How does a small helical protein get a grip on a surface that is partly greasy and partly charged? Our target is a thioredoxin from Frankiaceae, and the site poses just that problem. One helical stretch offers M51, M52 and P54 between two arginines, R50 and R58. Alongside it, a loop from A107 to S109 runs into a helix beginning with G110 and A111. A binder has to cover the nonpolar parts without stranding the polar ones.

Target sequence: MSSTPSPAGVVTAPAGQVVTVTDRSFADLVLDSQVPVLVDFWAEWCPPCRMMAPVLDRIAADYAGRLVVASLNCDEQPQTARTYGVLAMPTFKIFRGGEPVASVVGARSGAAMRKLLDEHL

Starting binder, 63 residues: MSPEMREKLERIIRELLELKRSGSEEEVEAAYYRYIQELEDEISDEEEEFLFEGYMAIMAIKQ

Every structure and binding effect here is a computed estimate, untested by experiment.

We begin on the binder's third helix. With E49D in place, the binder is predicted to outperform the starting design. The original has no reliable modeled placement, whereas D49 hydrogen bonds to the target's S109. The shorter side chain may hold its carboxylate at a better distance from the serine. This becomes the running best.

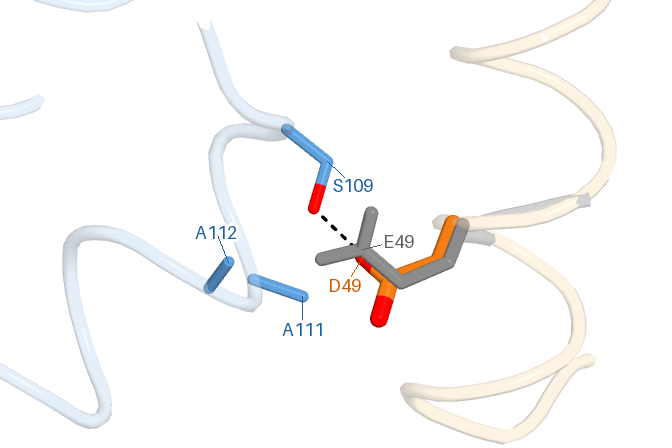
E49D near the target's S109, A111 and A112, with the old side chain gray, the new one orange and target residues blue. These views use one predicted model apiece and draw its polar contacts as dashes; the text counts only contacts that most of the models share.

Next door, E48D probably leaves the binder holding the target less tightly, by prediction. The binder's E48 lies against the target's A111 and hydrogen bonds to its backbone; with aspartate, the docking becomes uncertain. Exposed backbone NH groups at the start of a helix welcome a carboxylate, and aspartate may simply fall short.

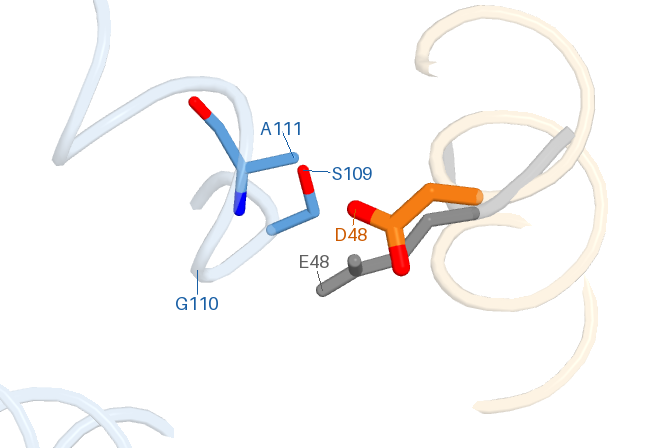
E48D, laid onto the earlier pose, beside the target's S109, G110 and A111.

With D49P, the modeled association seems to deteriorate sharply. Proline cannot reproduce the side-chain hydrogen bond to the target's S109, and it may also distort the binder's helix. No dependable pose remains.

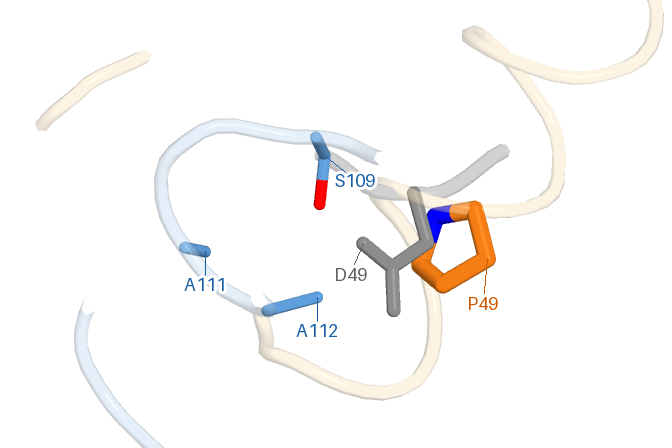
D49P with the target's S109, A111 and A112.

With E48R in place, the binder is predicted to fall far below the running best. Glutamate's bond to the target's A111 backbone gives way to an unresolved interface. Arginine is a positively charged donor, presumably a poor partner for the positive end of a helix dipole.

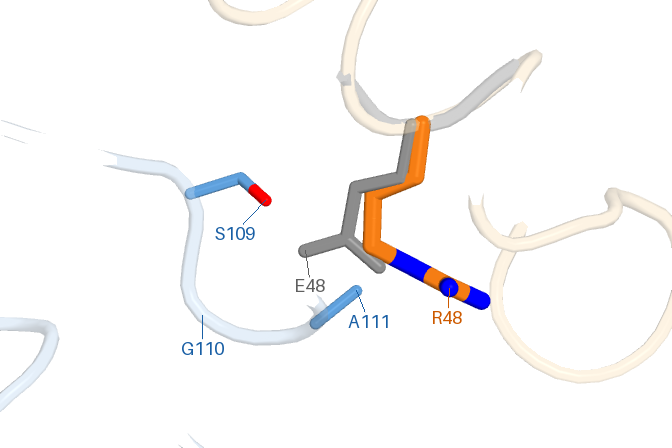
E48R, laid onto the earlier pose, beside the target's S109, G110 and A111.

F52M is expected to leave the binder attached much less tightly. The binder's F52 rests on the target's A107, R108 and S109, and the methionine variant finds no convincing placement. Both side chains are hydrophobic, so the broad, rigid ring may be what this loop needs.

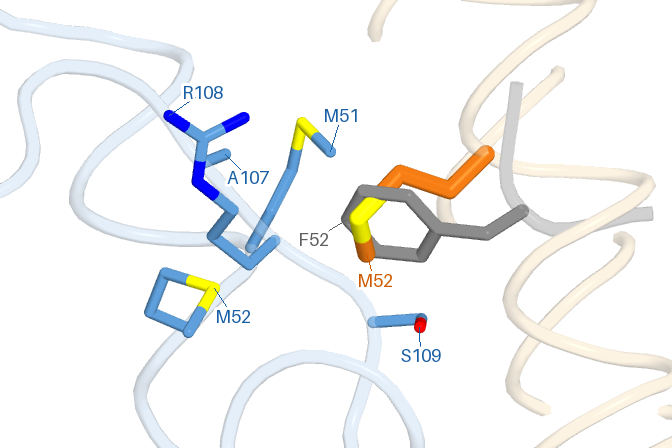
F52M among the target's M51, M52, A107, R108 and S109.

With D45Y, the computed association seems to deteriorate. The binder's D45 sits against the target's A111, but with tyrosine the pose is in doubt. The ring may crowd that spot, or the lost negative charge may matter; this trial cannot separate the two.

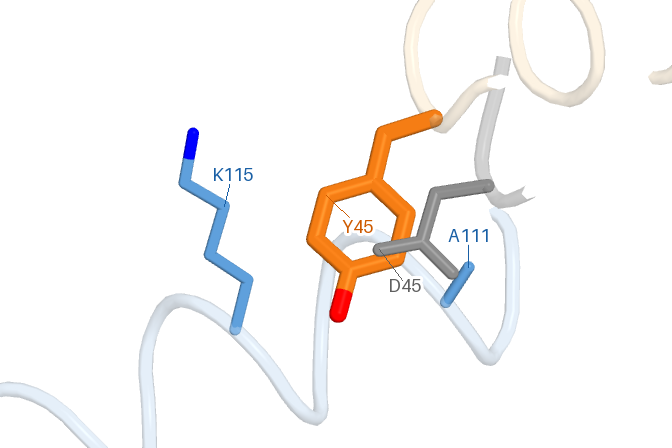
D45Y near the target's A111 and K115.

With E48N in place, the binder underperforms the running best by a wide margin in the prediction. Where glutamate reaches the target's A111 backbone, asparagine yields no trustworthy complex. It is short like aspartate and neutral as well, which suggests that both reach and charge count.

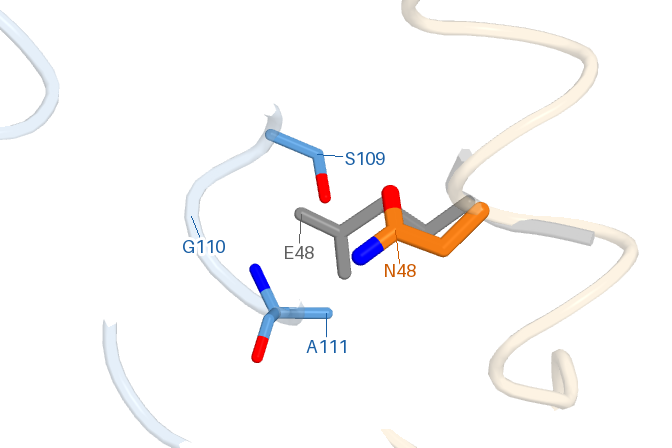
E48N, laid onto the earlier pose, beside the target's S109, G110 and A111.

Now to the binder's second helix, where E29I is predicted to make binding much tighter. Glutamate touches only the target's P54, while isoleucine nestles against R50, M51 and P54. Methionine, proline and the hydrocarbon stem of arginine form a greasy patch, which plausibly suits a branched nonpolar side chain better than a charge. We carry I29 forward with D49.

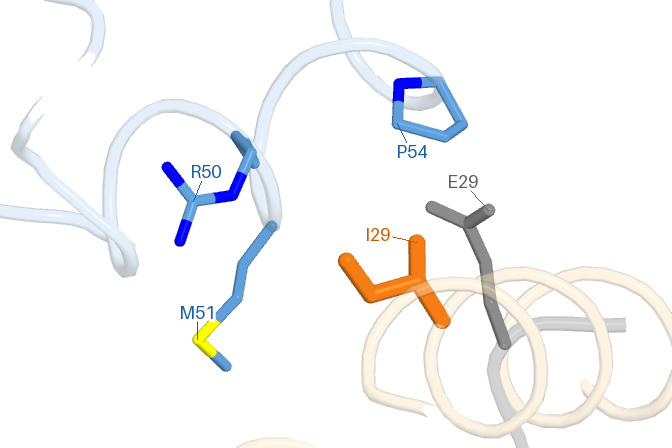
E29I with the target's R50, M51 and P54.

With F52H, the modeled association seems to deteriorate badly. Phenylalanine's packing on the target's A107 to S109 loop is replaced by an uncertain docking. Histidine keeps a flat ring, but it is smaller and more polar, so aromatic character alone appears insufficient.

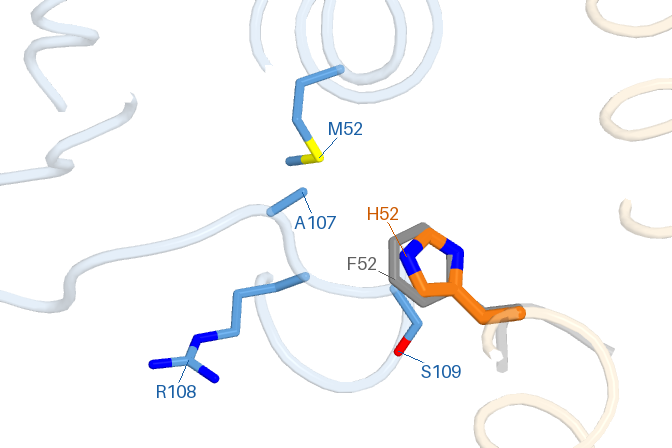
F52H beside the target's M52, A107, R108 and S109.

With Y33W in place, the binder is predicted to underperform the running best. On the second helix, Y33 hydrogen bonds to the backbone of the target's M51 and leans on P54 and V55. Tryptophan keeps P54, loses the others and touches D57. Elsewhere, the binder's I36 picks up the target's R58, and its F52 picks up M52. The larger ring may fit awkwardly, though these mixed changes do not settle the cause.

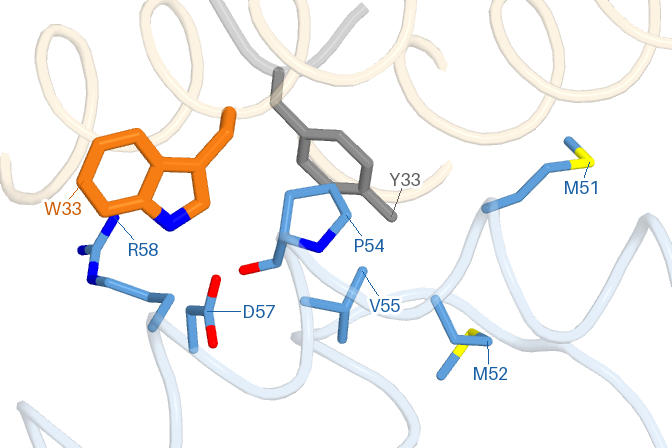
Y33W among the target's M51, M52, P54, V55, D57 and R58.

F52A probably leaves the binder far more loosely attached, according to the modeling. A methyl group can hardly cover the target's A107, R108 and S109 as phenylalanine does, and the complex is no longer well defined. Lost nonpolar surface is the likely reason.

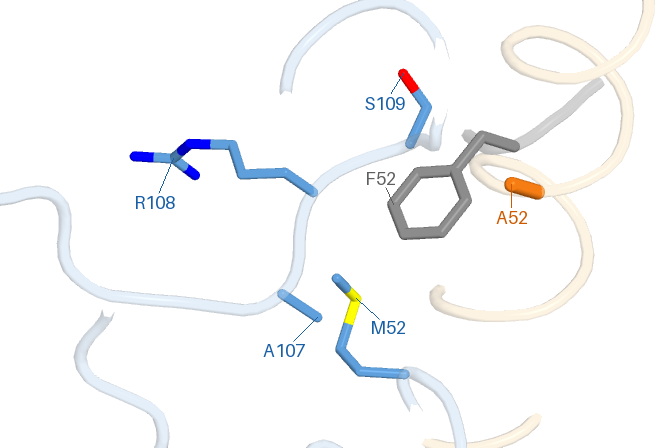
F52A beside the target's M52, A107, R108 and S109.

With E48Y, the predicted association seems to deteriorate steeply. In the running best, E48 now hydrogen bonds to the backbone of both G110 and A111 on the target, capping that helix. The tyrosine variant has no clear pose. It offers length but no charge, and its ring is probably too bulky to serve as the cap.

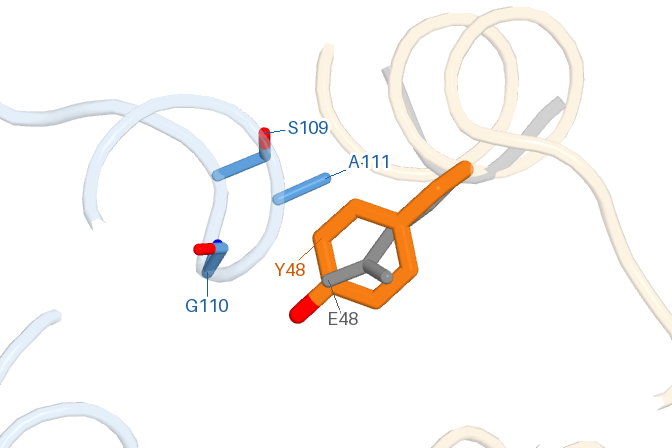
E48Y, laid onto the earlier pose, beside the target's S109, G110 and A111.

With Y33D in place, the binder is predicted to outperform the running best by a long way. Aspartate gives up tyrosine's bond to the target's M51 backbone and its contact with V55, stays on P54, and forms a salt bridge with R58. Apparently that hydrogen bond is dispensable, and pairing with the arginine is worth more than either large ring. D33 joins the running best.

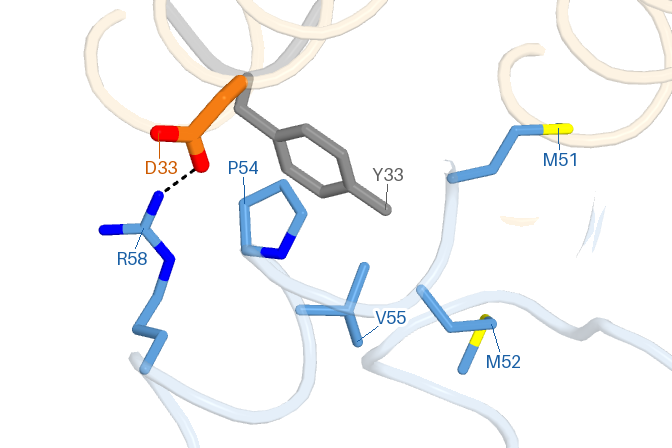
Y33D among the target's M51, M52, P54, V55 and R58.

One helical turn along, Q37D is expected to leave the binder holding on about as tightly. Glutamine only grazes the target's R58, whereas aspartate forms a salt bridge with it. Since the binder's D33 already pairs with that arginine, another partner may add little. We keep Q37.

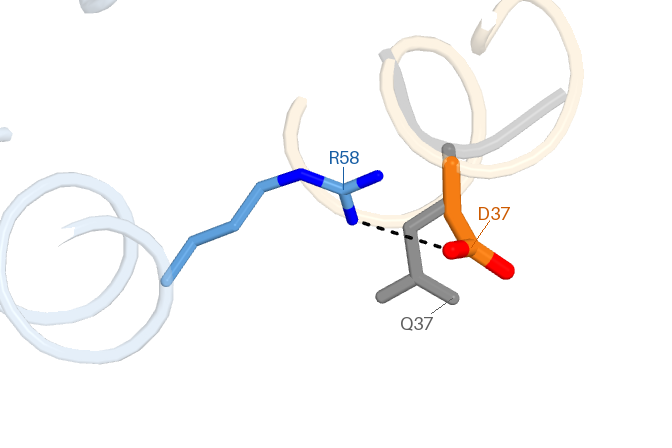
Q37D with the target's R58.

With K20H, the computed association seems to hold. This position is on the binder's first helix, and neither lysine nor histidine keeps in touch with the target, which would explain the indifference. K20 stays.

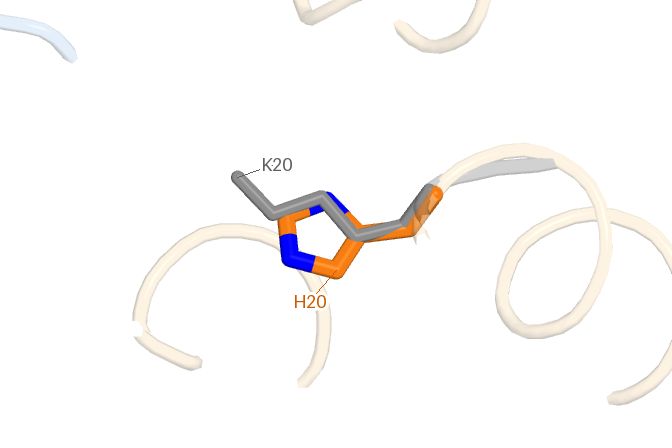
K20H, with no target residue close enough to draw.

With R14A in place, the binder roughly matches the running best in the prediction. Also on the first helix, neither the arginine nor the alanine makes lasting contact with the target, so dropping this charge seems to cost nothing at the interface. We leave R14 as it is.

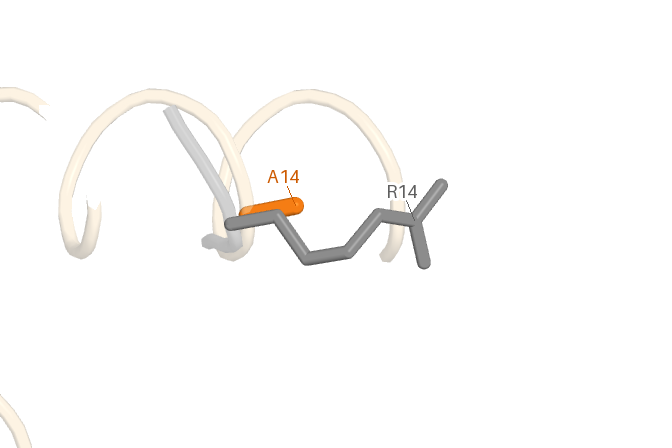
R14A, with no target residue near enough to show.

I58V probably leaves the modeled binding just about as tight. On the binder's third helix, neither isoleucine nor valine steadily engages the target. The binder's Y55 does gain a hydrogen bond to the target's M51 backbone, but with no evident benefit, and the mutation is not retained.

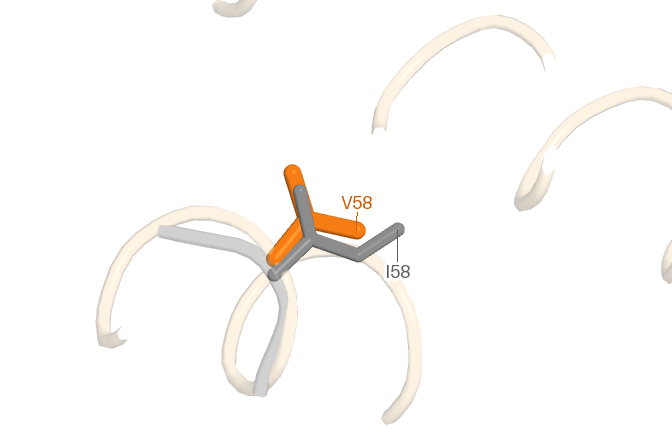
I58V, with no target residue within drawing range.

The best design overall is therefore E29I/Y33D/E49D. It is predicted to bind far better than the start, through a confidently modeled interface.

Final sequence: MSPEMREKLERIIRELLELKRSGSEEEVIAAYDRYIQELEDEISDEEEDFLFEGYMAIMAIKQ

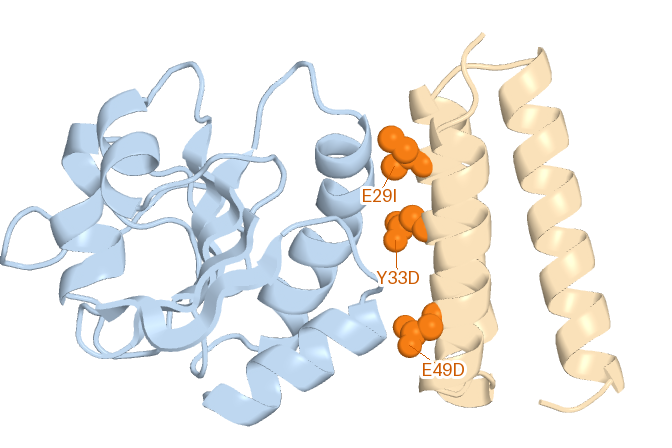
The final complex, with the target pale blue, the binder pale orange and the side chains that differ from the start as orange spheres.

So what does this target want? The predictions favor a nonpolar center flanked by well-placed acids. In the center, the binder's I29 covers the target's R50, M51 and P54, and its F52 covers M52 and the A107 to S109 loop. The binder's Y55, M56 and M59 add packing around the target's M51, although no trial varies them.

On one flank, the models favor a long acid at binder position 48 to cap the target's G110 and A111, and short acids at 49 for S109 and at 45 against A111. On the other, they favor aspartate at 33 for the target's R58, while the binder's E25, also unvaried, pairs with R50.

The predictions argue against shortening, neutralizing or reversing the charge of the binder's E48, and against trading F52 for something smaller, floppier or more polar. They also disfavor glutamate at 29, proline at 49, and large rings at 33 or 45. Little is expected from another acid aimed at the target's R58, or from changes away from the interface.